A binder to this site on the thioredoxin domain-containing protein from Candidatus Kryptonia faces a mixed chemical problem. An aspartate, a lysine and exposed loop backbone need polar partners if they are to give up water, while a nearby proline, isoleucine and aromatic rings offer nonpolar surface.

Target sequence: MKIQFLYFSDCPNHKKARENLLEAIEKARIKDYHIEEIEIKTEEEALKYKFPGSPTIRVNGVDVDPSYMDSGNYGMTCRIYKINGQFYGAPTVEMIKEALEDASFYEGIKEVGGCC

Starting antibody Fv: VH: DVQLQESGPSLVKPSQTLSLTCSVTGDSISKTAWSWIRKFPGNRLEYMGYVDILGLTYYNPSLKSRISITRDTSKNQYYLDLNSVTTEDTATYYCANYSLRYWGQGTLVTVSA VL: DIVLTQSPATLSVTPGNSVSLSCRASQSVDTSLHWYQQKSHESPRLLIKYASTLESGIPSRFRGRGRGTRFRLSINSVETEDFGMYFCQQSRDDPTTFGGGTKLEIK

Structure prediction before any mutation:
Amino acid sequence: MKIQFLYFSDCPNHKKARENLLEAIEKARIKDYHIEEIEIKTEEEALKYKFPGSPTIRVNGVDVDPSYMDSGNYGMTCRIYKINGQFYGAPTVEMIKEALEDASFYEGIKEVGGCC
Amino acid sequence: DVQLQESGPSLVKPSQTLSLTCSVTGDSISKTAWSWIRKFPGNRLEYMGYVDILGLTYYNPSLKSRISITRDTSKNQYYLDLNSVTTEDTATYYCANYSLRYWGQGTLVTVSA
Amino acid sequence: DIVLTQSPATLSVTPGNSVSLSCRASQSVDTSLHWYQQKSHESPRLLIKYASTLESGIPSRFRGRGRGTRFRLSINSVETEDFGMYFCQQSRDDPTTFGGGTKLEIK
């Protein structure tokens, strides 16, 4: 399982997001994973990584926010997450955990060769 | 070119509230987080806190019940209020962005009777 | 809070010589350690970010190294403009903290 953690140093919420990611990995009982941390330092890098704002977490290339739609708006800016009518500066433990569980389920389907 | 400039009174009496303004030019304060730092006589630096893009704040626990950081995105300004000051709050106050790359010039605030 | 201890408190040097300044953290900050210069009547100026990355516009005679709890700032061939205070700062844990500083002065 490949996890990308993208952040911009002028946004404080990457610290909370890192804590939430580690907690979500533990709660989802993920054993076989790799975290690539990527600091976005330039607008060119924001474009290269299609970075919508800090922090961004992707599991097997898929954003952890199921409501996320790539609008082409990339930049060195802070990201806001809207979850159940509330605004957050980072993905919650539950949001990340559900993304990890979905990724784990799809990996398990590949190994069993089944459909679901 | 991000530039920051502190403004406010240079003299405050004990027990009063110290109030400062940071005016930011060259970028919108709504995009990232912004900080206050102070430097005491004797060259000790203390991080005071920040305000983020949601208007939520972090305050150094050493200041917790005395500090308030607010912002006005329409003026591109953010503010420091420090309540119940004593002579130990005499310091040079700096505004800066969150990563502490861009700093204001600093303003000396003396707390004296 | 993570305590940063800088040594020496004062360092006297003849221009043209090289120096090394030390910063020690009370617990690991990994590479989240930054270096600032502050001259009299000026605001702090970022020199080195993340232990070893030179900030844009800073002369290459400045070099940072370290990880974990032990960090050094080196200045090769000190110039007269380099005299002043130097601070380390950690950004790993809130609150962000600073070292007590090293004064670099002419011998």
């Amino acid at each position: 399982m490949k996890i990308q953690f993208l952040y911009f140093s002028d946004c404080p919420n990457h610290k909370k997001a890192r804590e939430n990611l580690l907690e979500a990995i533990e709660k989802a009982r993920i054993k076989d994973y790799h975290i690539e941390e990527i600091e976005i330092k330039t607008e060119e890098e924001a474009l290269k990584y299609k970075f919508p704002g800090s922090p961004t977490i992707r599991v097997n290339g898929v954003d952890v926010d199921p409501s996320y739609m790539d609008s082409g708006n990339y930049g060195m800016t802070c990201r806001i997450y809207k979850i159940n009518g509330q605004f957050y500066g980072a993905p919650t433990v539950e949001m990340i955990k559900e993304a990890l569980e979905d990724a784990s389920f799809y990996e398990g389907i590949k190994e069993v060769g089944g459909c679901c | 070119d991000v530039q920051l400039q502190e403004s406010g009174p240079s003299l405050v009496k004990p027990s009063q509230t110290l109030s400062l303004t940071c005016s930011v030019t060259g970028d919108s304060i709504s995009k990232t987080a912004w900080s206050w730092i102070r430097k005491f006589p004797g060259n000790r630096l203390e991080y005071m806190g920040y305000v983020d893009i949601l208007g939520l704040t972090y305050y150094n626990p050493s200041l917790k019940s005395r500090i308030s950081i607010t912002r006005d995105t329409s003026k591109n300004q953010y503010y420091l209020d420090l309540n119940s000051v004593t002579t130990e709050d005499t310091a040079t106050y700096y505004c800066a962005n969150y990563s502490l790359r861009y700093w204001g010039q600093g303003t000396l605030v003396t707390v004296s009777a | 809070d993570i305590v940063l201890t800088q040594s020496p408190a004062t360092l006297s040097v003849t221009p043209g010589n090289s120096v090394s300044l030390s910063c020690r953290a009370s617990q690991s900050v990994d590479t989240s350690l930054h270096w600032y210069q502050q001259k009299s009547h000026e605001s702090p100026r970022l020199l080195i970010k993340y232990a070893s990355t030179l900030e844009s516009g800073i002369p290459s005679r400045f070099r940072g190294r370290g990880r974990g709890t032990r960090f050094r700032l080196s200045i090769n061939s000190v110039e007269t403009e380099d005299f002043g205070m130097y601070f380390c700062q950690q950004s790993r844990d809130d609150p962000t903290t600073f070292g007590g500083g090293t004064k670099l002065e002419i011998k």

All structures and outcomes here come from computer prediction, and none has been measured. Antibody residues are marked HC (heavy chain) or LC (light chain) and numbered sequentially along each chain; unmarked residues belong to the target. Each trial mutates the parent sequence, the best design so far.

## Trial 1: LC 93

LC D93T removes a charge from a residue with no stable target contact. Predicted binding is essentially unchanged. Threonine also stays clear of the target, which probably explains why, and the mutation is not kept.

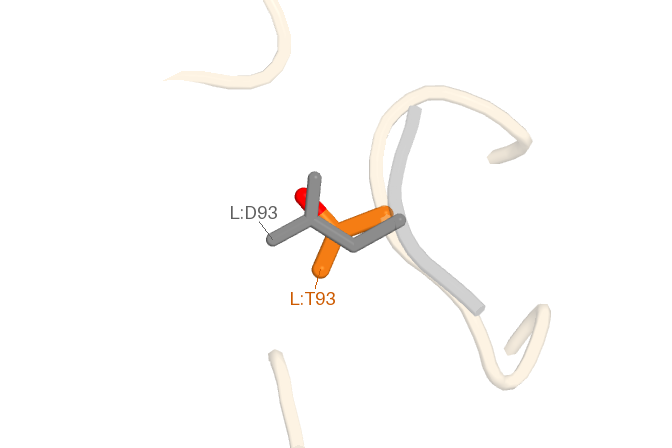
LC D93T, with the old side chain gray and the new one orange; target residues, blue in close-ups, are too distant to appear here. Only one of the repeated predictions is pictured each time, with dashes for its possible hydrogen bonds; the text goes by what most predictions agree on, which may be fewer bonds.

## Trial 2: HC 31, 32 and 99

HC K31R alters a residue making backbone hydrogen bonds with T77 and C78, HC T32S one resting against F8, D10 and C78, and HC S99D one that touches S9 and hydrogen-bonds to D10. The variant underperforms in silico and cannot be placed reliably. Repulsion between the new aspartate and D10 is one plausible cause.

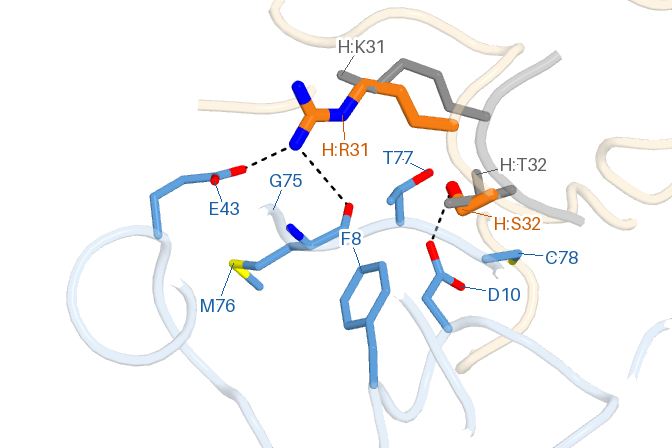
HC K31R and HC T32S with F8, D10, T77 and C78.

## Trial 3: HC 32, LC 92 and 93

HC T32I, at the contact with F8, D10 and C78, joins LC R92K, where arginine grazes K15, and the noncontacting LC D93T. The combination is predicted to strengthen binding and becomes the parent sequence. Isoleucine keeps the same neighbors, while D10 gains packing from HC N97 and a backbone hydrogen bond from HC Y98. A larger nonpolar side chain may seat these loops better, though this trial does not isolate it.

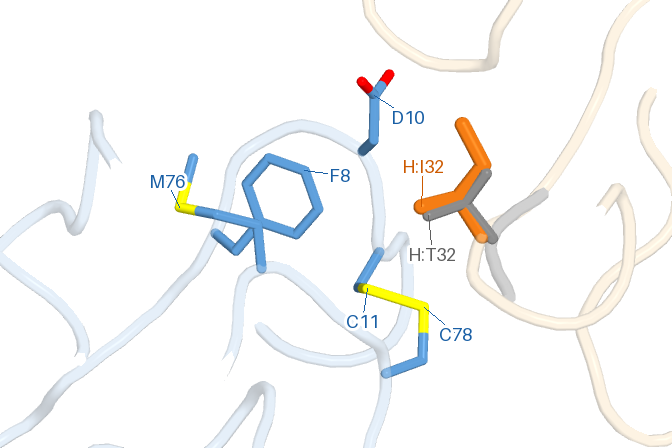
HC T32I beside F8, D10 and C78.

## Trial 4: HC 31, 98 and 99

HC Y98L replaces a tyrosine that covers D10, C11 and P12 and hydrogen-bonds to D10 and K15. HC K31N changes the partner of T77 and C78, and HC S99N that of S9 and D10. Together they are predicted to weaken binding sharply. No dependable pose emerges, possibly because the network around D10 is disrupted.

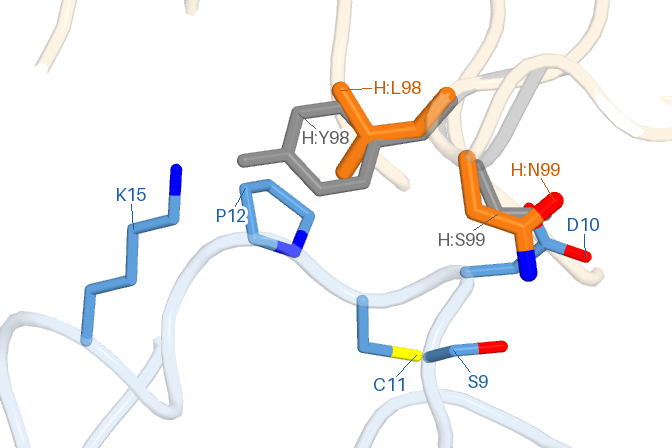
HC Y98L and HC S99N, overlaid on the parent's pose near D10, P12 and K15.

## Trial 5: HC 52 and 54, LC 94

HC D52S changes a residue skimming P12 and N13, HC L54R one packed against I80, F87 and Y88, and LC D94E the salt-bridge partner of K15. The set is predicted to diminish binding. Serine brushes P12 and C78, arginine loses Y88, glutamate loses the salt bridge, and HC I32 leaves C78. The hydrophobic patch may suit leucine better, and the ion pair may depend on side-chain length.

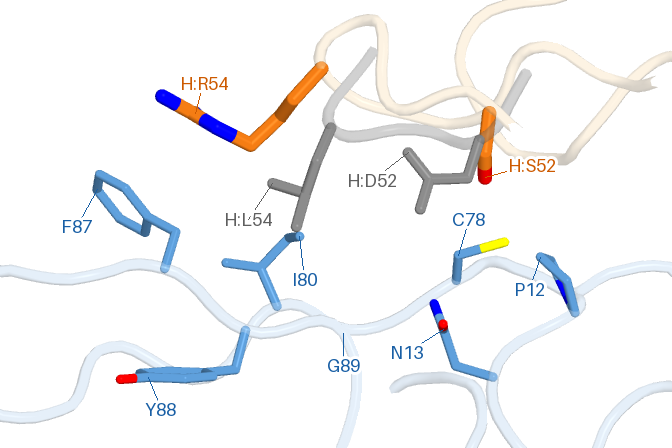
HC L54R and HC D52S with P12, I80, F87 and Y88.

## Trial 6: HC 53

HC I53V trims one carbon from a side chain lying against C78 and I80. It outperforms the parent sequence in silico and is carried forward. Valine retains both contacts, although HC I32 loses C78. The smaller residue may fit more easily, but the contacts do not explain the gain.

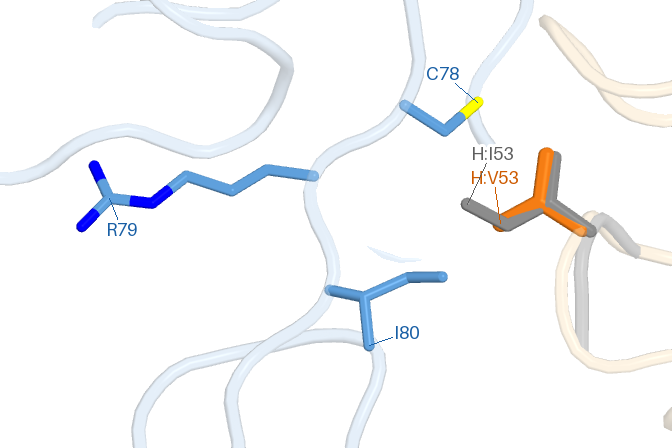
HC I53V beside C78, R79 and I80.

## Trial 7: HC 32 and 98, LC 50

HC I32F enlarges the residue against F8 and D10, HC Y98D replaces the ring over D10, C11 and P12, and LC Y50R alters a light contact with S9 and E39. The variant underperforms badly in silico, and its placement is uncertain. A carboxylate beside D10 and crowding near F8 are both possible causes.

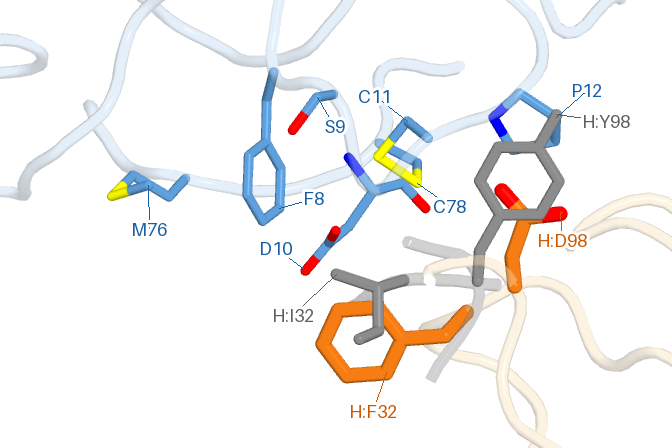
HC Y98D and HC I32F with F8, D10 and P12.

## Trial 8: HC 31, 32 and 98

HC K31R, beside T77 and C78, accompanies HC I32G, at the F8 and D10 contact, and HC Y98W, at the tyrosine bridging D10 and K15. These mutations are predicted to diminish binding greatly. The model settles on no clear arrangement; glycine probably sacrifices packing, and tryptophan lacks the tyrosine hydroxyl.

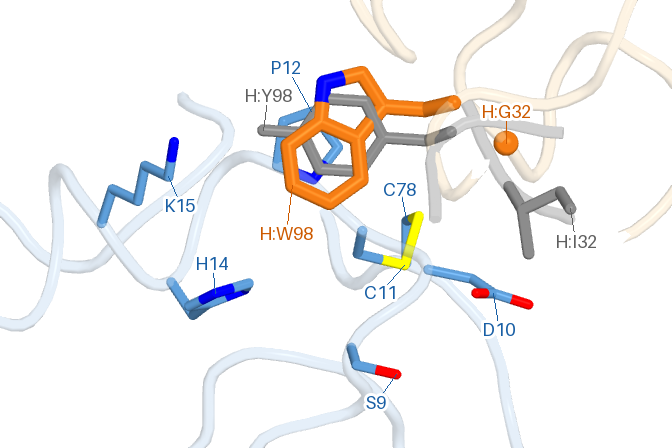
HC Y98W and HC I32G with D10, P12, K15 and C78.

## Trial 9: HC 52 and 53, LC 50

HC D52K reverses a charge near P12 and N13, HC V53L reshapes the contact with C78 and I80, and LC Y50R replaces the ring brushing S9 and E39. Binding is predicted to weaken markedly, with no trustworthy pose. Leucine might crowd a spot where valine is preferred to isoleucine, but the added positive charges could matter as much.

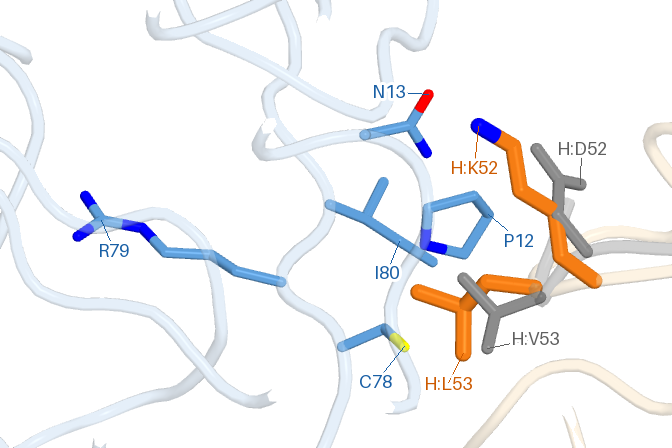
HC V53L and HC D52K, overlaid on the parent's pose near P12, N13, C78 and I80.

## Trial 10: HC 54 and 99, LC 94

HC L54F, HC S99Y and LC D94W put aromatic rings in place of the leucine on I80, F87 and Y88, the serine bonded to D10, and the aspartate paired with K15. In silico, the result underperforms by a wide margin. Its contacts are unresolved, but the added bulk seems unlikely to replace compact polar interactions.

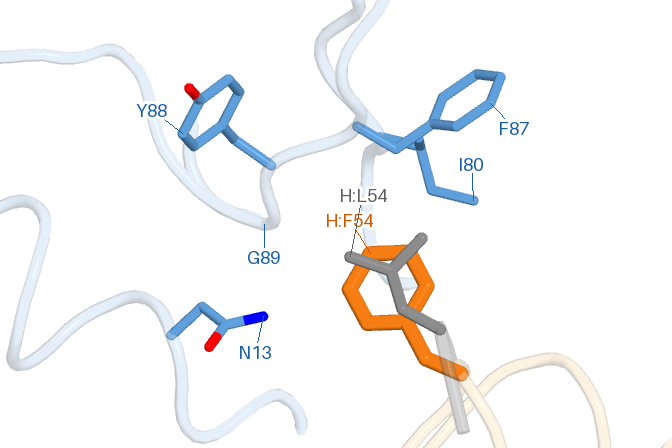
HC L54F beside I80, F87 and Y88.

## Trial 11: HC 32, 54 and 98

HC I32M changes the contact with F8 and D10, HC L54E that with I80, F87 and Y88, and HC Y98W the bridge between D10 and K15. The trio is predicted to weaken binding severely. No reliable complex results, and the cost of burying glutamate against nonpolar residues may contribute.

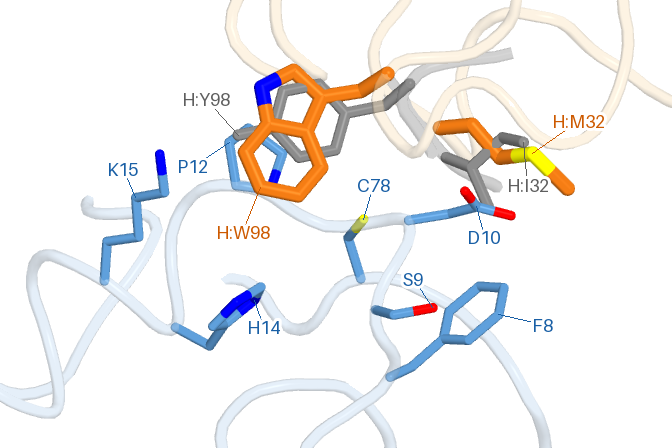
HC Y98W and HC I32M with F8, D10, P12 and K15.

## Trial 12: HC 31, 97 and 99

HC K31F alters the residue bonded to T77 and C78, while HC N97D and HC S99N alter hydrogen-bond partners of D10. This variant heavily underperforms in silico, leaving its geometry in doubt. Aspartate at HC 97 trades a donor amide for a negative charge, which probably repels D10.

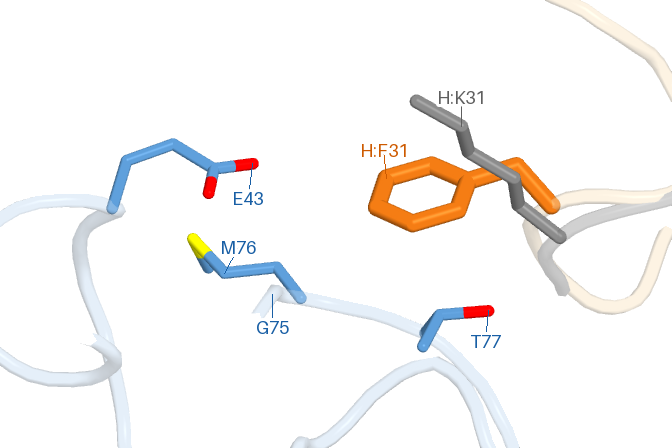
HC K31F, overlaid on the parent's pose near E43, M76 and T77.

## Trial 13: LC 32

LC S32Y enlarges a serine that has no persistent target contact. Predicted binding stays level, and the parent sequence stands. The tyrosine just reaches Y7 and HC I32 regains C78, apparently too little to matter.

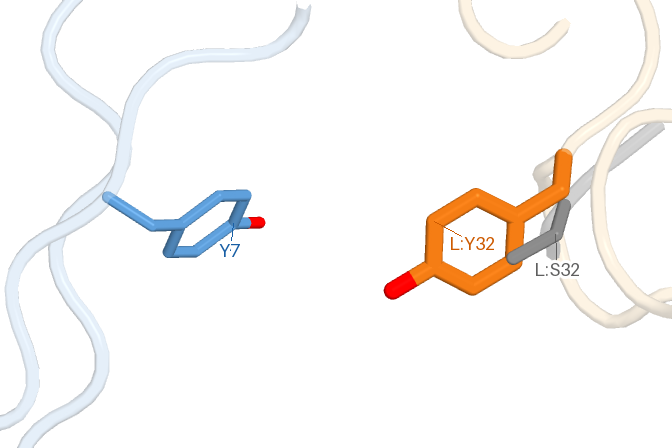
LC S32Y beside Y7.

## Trial 14: HC 50, LC 50 and 92

HC Y50W changes a ring resting on P12, LC Y50R a glancing contact with S9 and E39, and LC K92D another with K15. The variant roughly matches its parent in silico and is not retained. Tryptophan still covers P12, arginine grazes Y7 and E39, and aspartate grazes K15, which loses its hydrogen bond to HC Y98. The mutations may each be tolerated, or their effects may cancel.

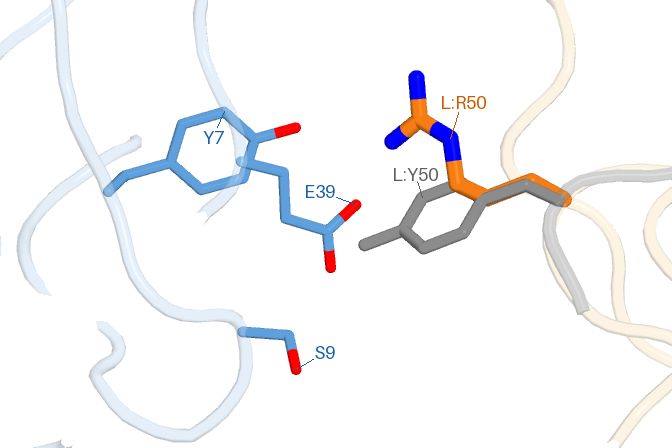
LC Y50R with Y7, S9 and E39.

## Trial 15: HC 58, LC 31 and 91

HC Y58D and LC T31N change residues without lasting target contacts, and LC S91F one with a backbone hydrogen bond to K15. The combination is predicted to boost binding, and all three enter the parent sequence. The first two remain out of contact, and phenylalanine only brushes K15, but HC K31 now packs against T77 and HC I32 against C78. A subtle reseating of the antibody is possible, although no single mutation can be credited.

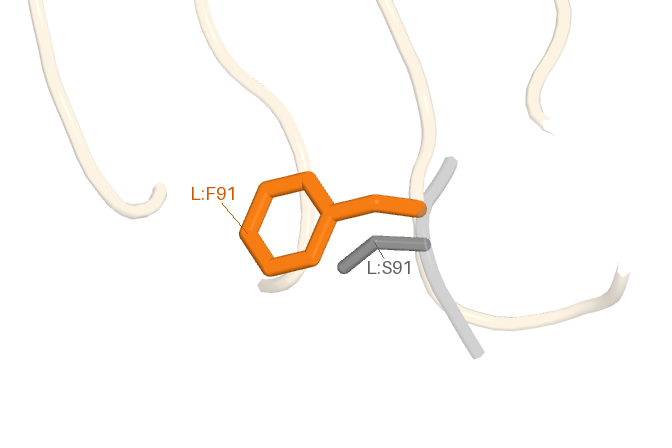
LC S91F, with no target residue near enough to draw.

## Trial 16: HC 32 and 98, LC 91

HC I32F changes the contact with F8, D10 and C78, HC Y98F removes the hydroxyl from the residue bonded to D10 and K15, and LC F91V shrinks a marginal neighbor of K15. Binding is predicted to diminish steeply. HC F32 retains only F8, HC F98 packs without either hydrogen bond, and LC V91 still skims K15. Backbone bonds from HC K31 to T77 and HC A33 to D10 vanish, although D10 gains a salt bridge with HC R101. The ring at HC 32 may push its loop out of register.

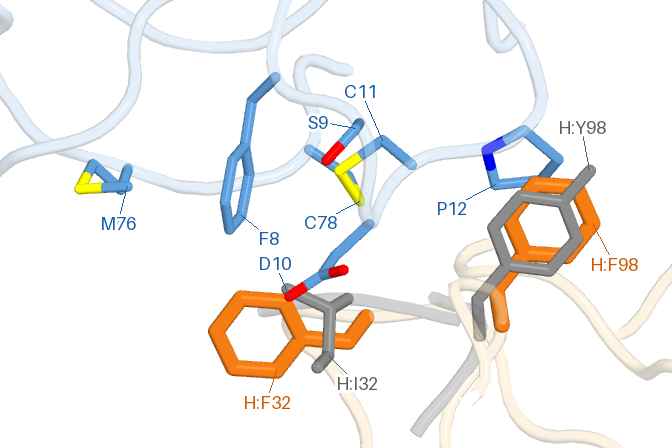
HC Y98F and HC I32F with F8, D10, P12 and C78.

## Trial 17: HC 32

HC I32T restores the starting residue at the contact with F8, D10 and C78. The reversion underperforms in silico. Threonine touches the same residues, but HC Y98 loses its backbone hydrogen bond to D10. This single mutation isolates the benefit of isoleucine, which probably fills the space better and helps align D10.

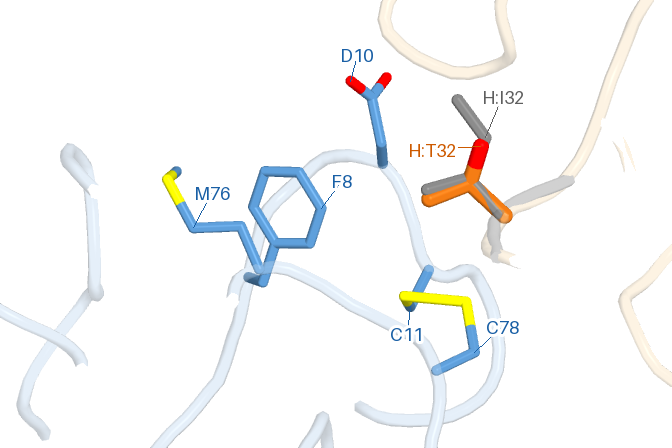
HC I32T beside F8, D10 and C78.

## What the predictions favor

The best design comes from trial 15 and far outperforms the start in silico. It carries HC T32I, HC I53V, HC Y58D, LC T31N, LC S91F, LC R92K and LC D93T, and its interface is modelled with confidence.

Final sequence: VH: DVQLQESGPSLVKPSQTLSLTCSVTGDSISKIAWSWIRKFPGNRLEYMGYVDVLGLTDYNPSLKSRISITRDTSKNQYYLDLNSVTTEDTATYYCANYSLRYWGQGTLVTVSA VL: DIVLTQSPATLSVTPGNSVSLSCRASQSVDNSLHWYQQKSHESPRLLIKYASTLESGIPSRFRGRGRGTRFRLSINSVETEDFGMYFCQQFKTDPTTFGGGTKLEIK

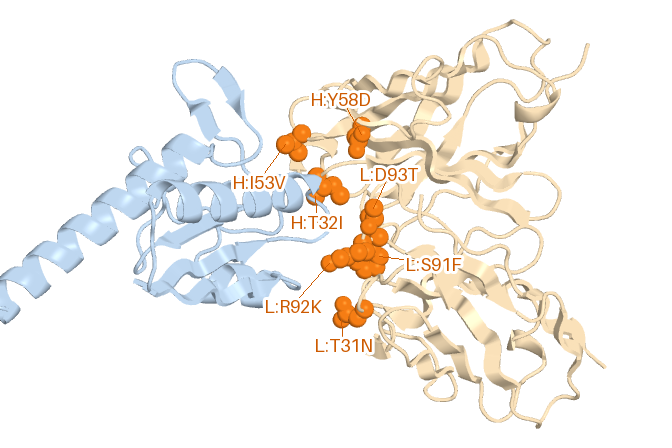
The final complex, with the target pale blue, the antibody pale orange and side chains that differ from the start as orange spheres.

The predictions favor neutral hydrogen-bond partners around D10, supplied by HC N97, HC Y98, HC S99 and the backbone of HC A33. K15 pairs with the tyrosine at HC 98 and the short carboxylate of LC D94, while HC K31 holds T77 and C78 through backbone bonds and LC Y50 meets E39.

For packing, the clearest preferences are isoleucine over threonine at HC 32 and valine over isoleucine at HC 53. Leucine at HC 54 covers I80, F87 and Y88, and an aromatic ring at HC 50 covers P12. On the less direct evidence of combined mutations, the predictions favor avoiding acids beside D10, charge at HC 54, glycine or phenylalanine at HC 32, and replacement of HC Y98, HC S99 or LC D94.